Q: The target is ribose-5-phosphate isomerase B: MLFFANDHAGVKLKNVLLQYCLDNHIEHSDLGVSSDSKVDYPDVADLLCKEISLEKESKGILICGSGIGMSIAANRYGHIRAALCLNPYMSILSRKHNDANVLCLGERLIGNEIAIAIVESFLYTDFEGDRHIQRVAKLSGNI

The starting nanobody, numbered sequentially along its chain, is: EVQLVESGGGLVQAGGSLRLSCVASGILVRTRVMAWYRQPPGNERDWVATIARLGTLYADSVKGRFTVSRDNAKNTLYLQMNSLEPEDTATYYCWDGLLQIWGQGTLVTVSS

Backbone model:
């Protein structure tokens, strides 16, 4: 399952990415927010991070103005590996090497076509495993 | 066929309370990300609250006054609205995050 969540600054980019998912038959769930209603980005990140399950291999996309606050907030959770990505190559590596399960995007930093490419790379790039397994495990152990 | 049916709207004086219901059919509310939205007269639809499997989130304008919940046995989503203000006057909609479908809405009018 792919979850989406955003603050006020990420509504337009989220809507673009939701349409991409609809057009490509990608199952997803939108946690909000879908309007200009003010909400604090840490509370948004908390809601999404609680929905992410390692057992079900669920993934999330967090969107704010820069993506930085979302990345900081999400990485407070031991089961979360959040990657702020500005281009598709960062997205590929976050998956291949870091087994990222949450993607962070900044609506003010990237255009729609680049964002779609980042998300596509995130969804369709597998974790390489091997030597990366032990490295990634250390992230979950550091509370 | 999936349907969401809201009820419980009405006229209430400022400071009063209402509980809205959203009865779902064709889906199980316990497994869903669901939300309440509202559309004030002449305005765009605004997000009010989300309930997910393990948490809730509220718009700043309703935090502390509104509570979203569900009764899995009745397959029903609730919105408890306390300390109502005239600004809360709107048509309230239930929404399913997976199918992205809306109910028909229920009107809440808060008089001063």

A: All structures and binding effects here are computed predictions, not measurements.

Q: The binder's T50, in CDR2, hydrogen-bonds to the backbone of target L31 and rests against L31 and L47. Is binding diminished in the T50I mutant?

A: No, it is predicted to be enhanced, making this the current lead. I50 keeps the L47 contact but gives up the hydrogen bond, and binder L57 and D60 lose some contacts. A nonpolar side chain probably suits this leucine-lined spot.

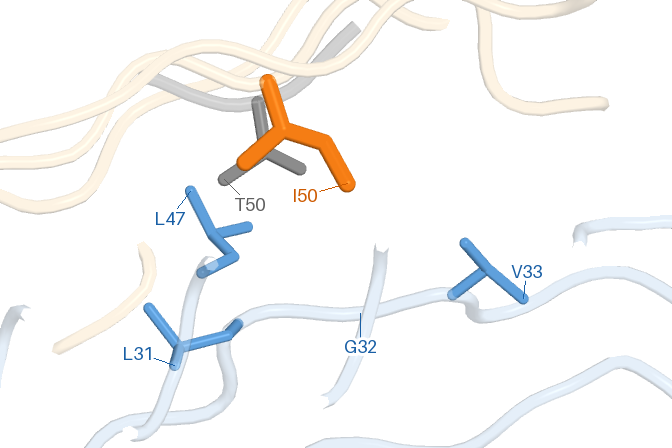
T50I beside target L31, G32, V33 and L47, with the old side chain gray, the new one orange and target residues blue. In every panel, a dashed line is a polar contact in that particular model; the text counts only contacts that most of the models share.

Q: Binder G55 in CDR2 grazes target L47, and L98 in CDR3 leans on target M1. What do G55S and L98S together do to the strength of the complex?

A: They strengthen it in the prediction, and both are kept. S55 only brushes target D46, L47 and K50, while S98 hydrogen-bonds to target S29. That polar partner may suit serine better than leucine, but the pair alone cannot show which mutation helps.

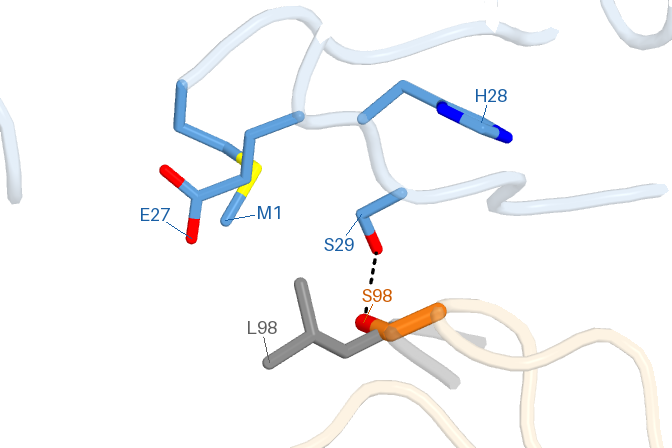
L98S with target M1, E27, H28 and S29.

Q: Binder A52 in CDR2 sits against target E51, and S98 has that bond to S29. Is A52V with S98G an upgrade?

A: No, a large predicted downgrade, with no reliable binding pose. Valine may crowd the interface, and glycine removes a hydrogen-bonding hydroxyl. Either or both could be responsible.

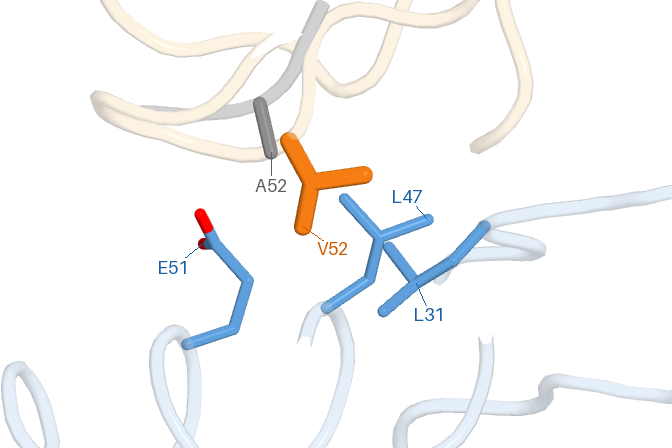
A52V laid onto the earlier design's pose, near target L31, L47 and E51.

Q: Binder G97 in CDR3 makes a backbone-to-backbone hydrogen bond with target D30. Does the G97E mutant bind less well than the current lead?

A: No, it is predicted to bind better and takes over as the lead. E97 lies against target S29 and D30, hydrogen-bonding to S29 and to the backbone of D30. These bonds along the target's strand apparently outweigh the cost of placing two acidic residues close together.

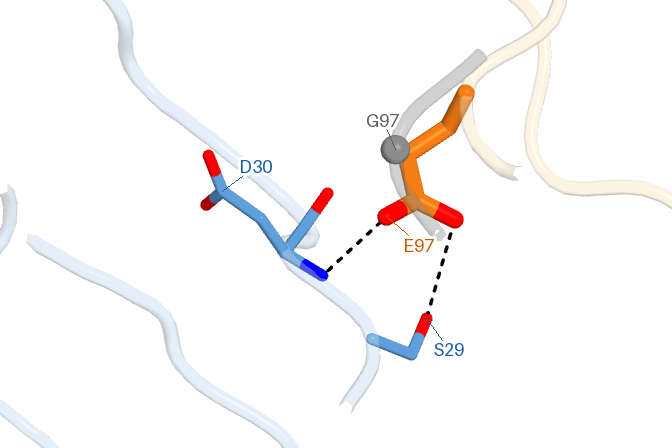
G97E with target S29 and D30.

Q: Binder V33 in CDR1 contacts target L31. Where does the V33I mutant land relative to the current lead?

A: Below it in predicted binding, so valine stays. I33 still meets L31, but binder R53 loses its salt bridge to target E55, and both it and binder L54 lose touch with the target's L54. The extra carbon may nudge CDR2 out of place.

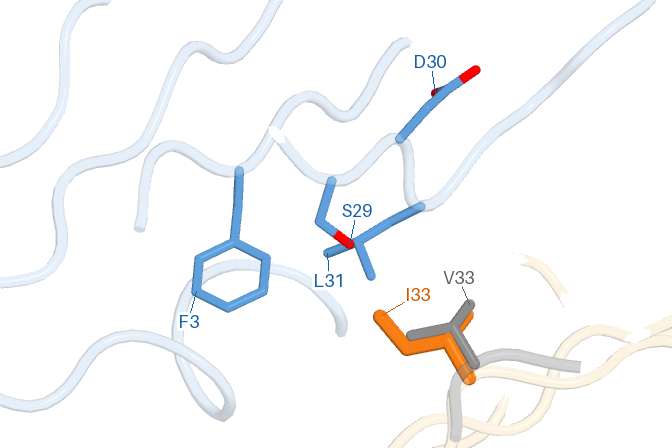
V33I near target F3, S29, D30 and L31.

Q: Binder S55 now rests on target L47. In which direction does the reversion S55G push binding?

A: Upward, by the prediction, and this becomes the current lead. G55 only skims L47, so contacts do not explain the gain. Glycine may let the loop turn more easily or fit a cramped space. This also hints that L98S drove the earlier paired improvement.

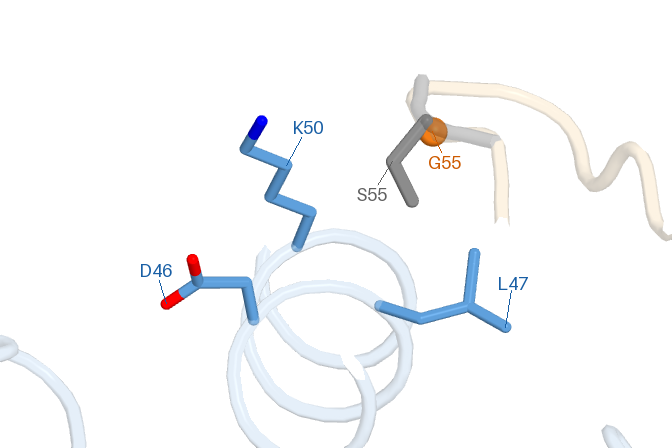
S55G with target D46, L47 and K50.

Q: With binder G55 again just skimming target L47, is binding diminished in the G55Q mutant?

A: Yes, predicted binding is greatly diminished, and no dependable pose emerges. Glutamine may be too long for the space beside the target's helix.

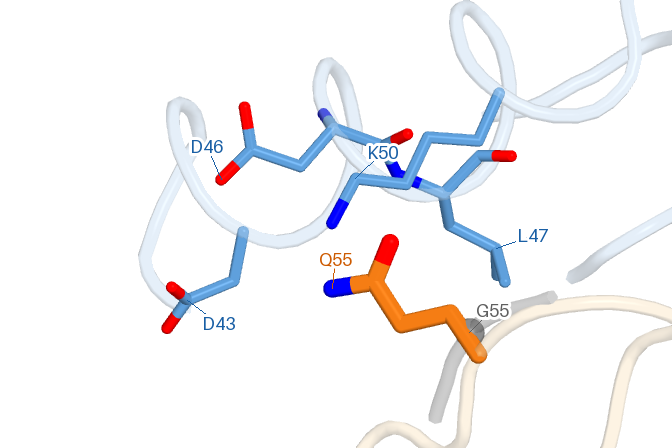
G55Q near target D43, D46, L47 and K50.

Q: Binder Y58 in CDR2 makes only glancing contact with target V39. What does Y58L do to the strength of the complex?

A: Nothing notable is predicted, and the lead keeps tyrosine. L58 is just as distant from V39, so this side chain probably contributes little to the interface.

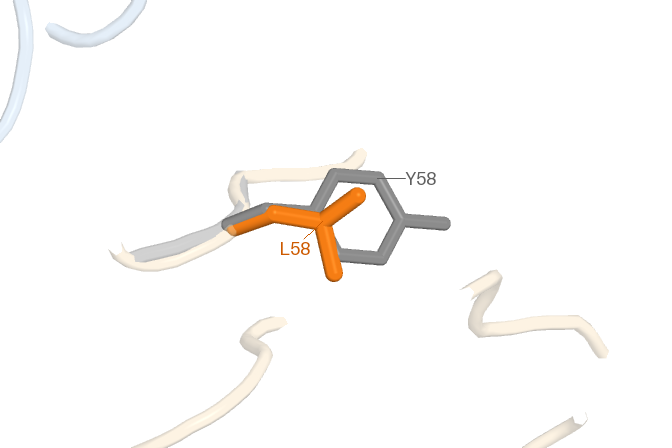
Y58L, with no target residue close enough to be drawn.

Q: Binder I50 now lightly touches target L31, G32, V33 and L47. Binder R53, also in CDR2, forms salt bridges with target E51 and E55, lies against the target's L54 and bonds to E51 through its own backbone. Is I50M with R53V an upgrade?

A: No, it is a steep downgrade in the prediction. M50 settles against L31, and V53 keeps only the backbone bond. Binder E97 also loses its bond to S29. Losing both salt bridges is a plausible cause, though methionine may share the blame.

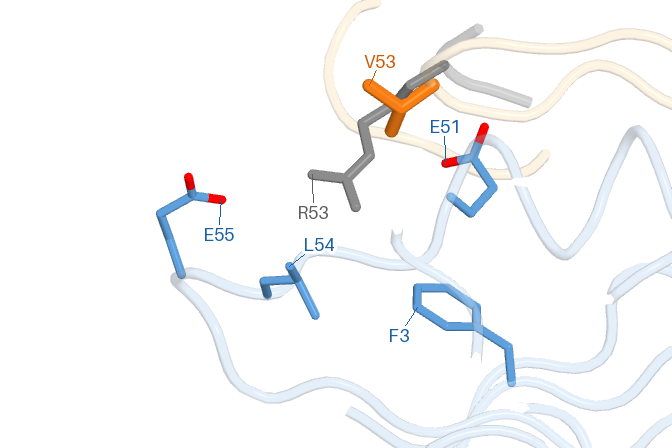
R53V with target F3, E51, L54 and E55.

Q: Binder G55 still has only its faint contact with target L47. Does the G55W mutant bind less well than the current lead?

A: Yes, far less well by the prediction, with no trustworthy pose. Tryptophan could cover a leucine well given room, but its large rings probably cannot fit here.

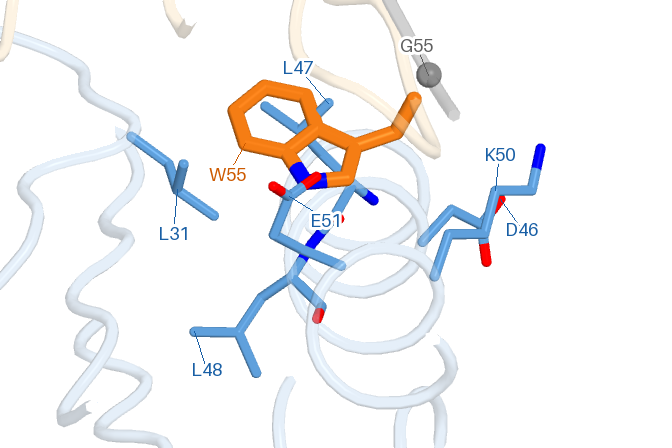
G55W laid onto the earlier design's pose, among target L31, D46, L47, L48, K50 and E51.

Q: Binder E97 lies along target S29 and D30, hydrogen-bonding to both. Where does the E97I mutant land relative to the current lead?

A: Far below it in predicted binding, and no convincing pose is found. Isoleucine's side chain cannot hydrogen-bond, and its branched, nonpolar shape likely fits this polar stretch poorly.

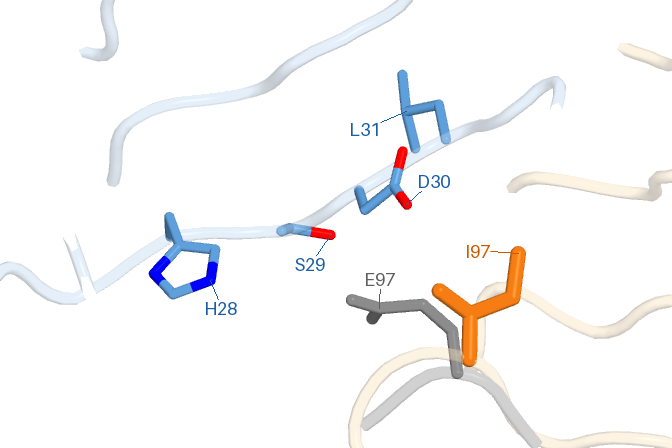
E97I near target H28, S29, D30 and L31.

Q: In which direction does G55L push binding, replacing the binder glycine that grazes target L47?

A: Sharply downward in the prediction, leaving the pose uncertain. Polar glutamine, aromatic tryptophan and aliphatic leucine all fare badly, while small serine is tolerated. That points to size or backbone shape as the constraint.

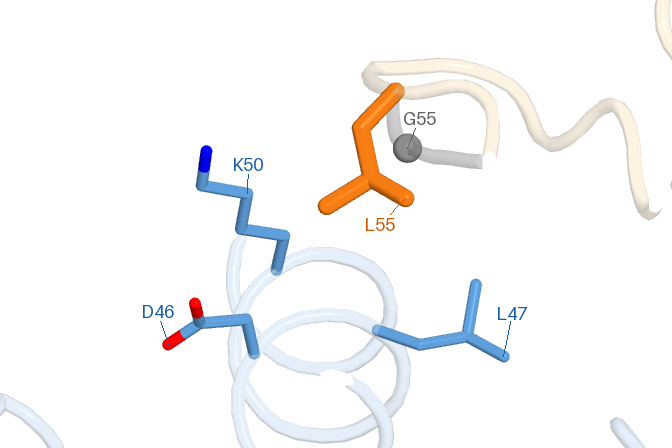
G55L beside target D46, L47 and K50.

Q: Binder R53 pairs with target E51 and E55 and touches the target's L54, while A59 in CDR2 just reaches target K38. Is binding diminished with R53F and A59E?

A: Yes, heavily diminished, as modelled. F53 meets target F3 and E51 and keeps the backbone bond, but cannot form salt bridges. E59 finds no lasting partner, and neighboring binder D60 loses its hold on K38. Either site could account for the drop.

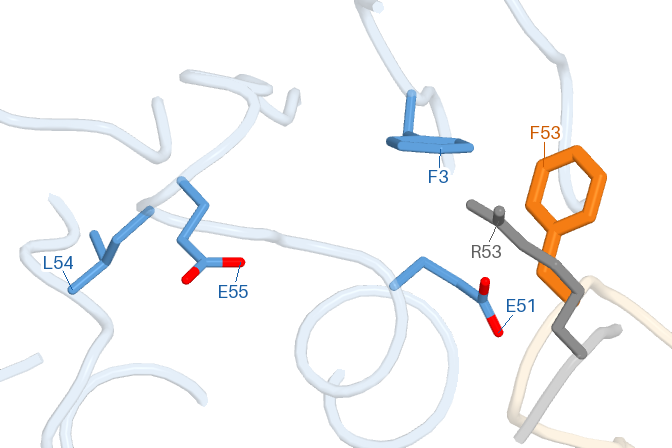
R53F with target F3, E51, L54 and E55.

Q: The binder's L54 in CDR2 rests on the target's K50 and L54. What does L54G do to the strength of the complex?

A: Little change is predicted, so leucine stays. G54 gives up those contacts but gains a backbone hydrogen bond to target E51. The new bond may offset the loss, or the leucine may have added little.

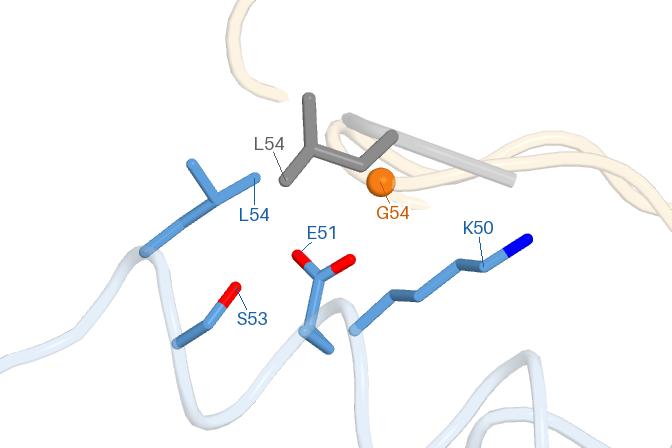
L54G near target K50, E51, S53 and L54.

Q: Binder E97 hydrogen-bonds to target S29 and the backbone of D30. Is E97R an upgrade?

A: No, a major predicted downgrade. R97 still lies against both residues and bonds to S29, but loses the bond to D30's backbone and forms no salt bridge in return. Hydrogen-bond geometry seems to matter more here than opposite charge.

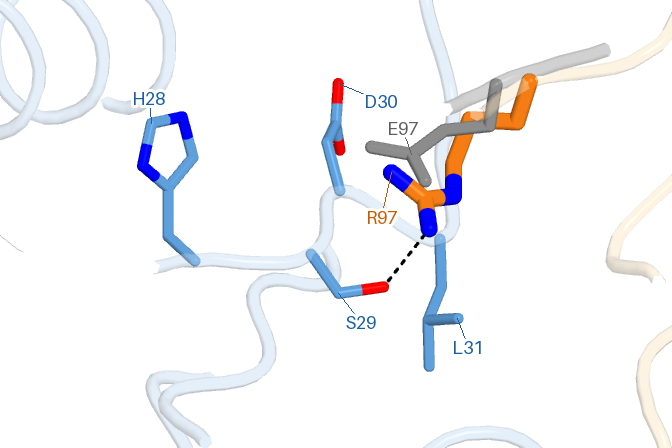
E97R with target H28, S29, D30 and L31.

Q: Binder R53 bridges to target E51 and E55, and binder L54 leans on the target's K50 and L54. Does the mutant with R53Y and L54V bind less well than the current lead?

A: Yes, it is predicted to bind less well and is not kept. Y53 reaches target F3, V54 touches K50 and E51, and both bond to E51 through their backbones. However, the salt bridges are gone, and binder D60 lets go of target K38. Since position 54 tolerated glycine, losing arginine is the likelier cause, though that is not tested alone.

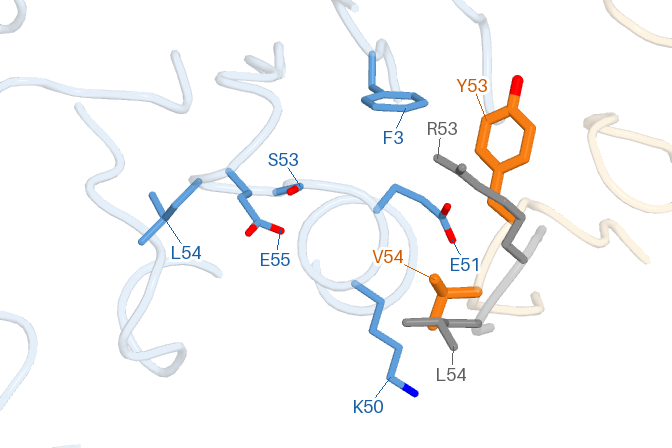
R53Y and L54V near target F3, K50, E51, S53, L54 and E55.

Q: Which design is best overall?

A: The lead reached with S55G, which differs from the start by T50I, G97E and L98S. It is predicted to bind far better than the starting nanobody, with a confidently modelled interface.

Its sequence is: EVQLVESGGGLVQAGGSLRLSCVASGILVRTRVMAWYRQPPGNERDWVAIIARLGTLYADSVKGRFTVSRDNAKNTLYLQMNSLEPEDTATYYCWDESLQIWGQGTLVTVSS

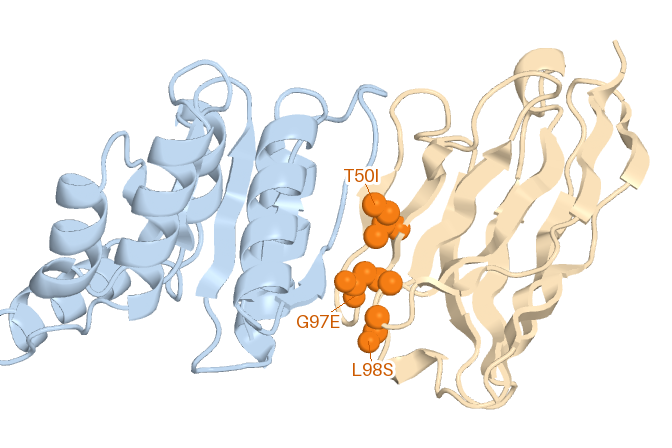
The final complex, with the target pale blue, the binder pale orange and side chains that differ from the start as orange spheres.

Q: What does this target want from a binder?

A: The predictions favor a nonpolar center with polar anchors around it. Binder V33, W47 and L57 cover target L31, V33, V39, V44 and L47, and isoleucine is preferred to threonine at nearby position 50.

Among the anchors, glutamate at binder position 97 hydrogen-bonds to target S29 and D30, and serine appears to suit position 98. Arginine at 53 pairs with target E51 and E55. Every mutant lacking it fares worse, although each carries a second mutation. The framework adds contacts not tested by mutation: binder Y37 and D46 hydrogen-bond to target S34, S35 and S37, D60 holds the backbone of target K38, and K63 pairs with target D40 and D43.

Binder positions 54 and 58 tolerate the smaller residues tried, while position 55 does best as glycine. The predictions argue against large side chains at 55, isoleucine at 33, isoleucine or arginine at 97, and combining A52V with S98G.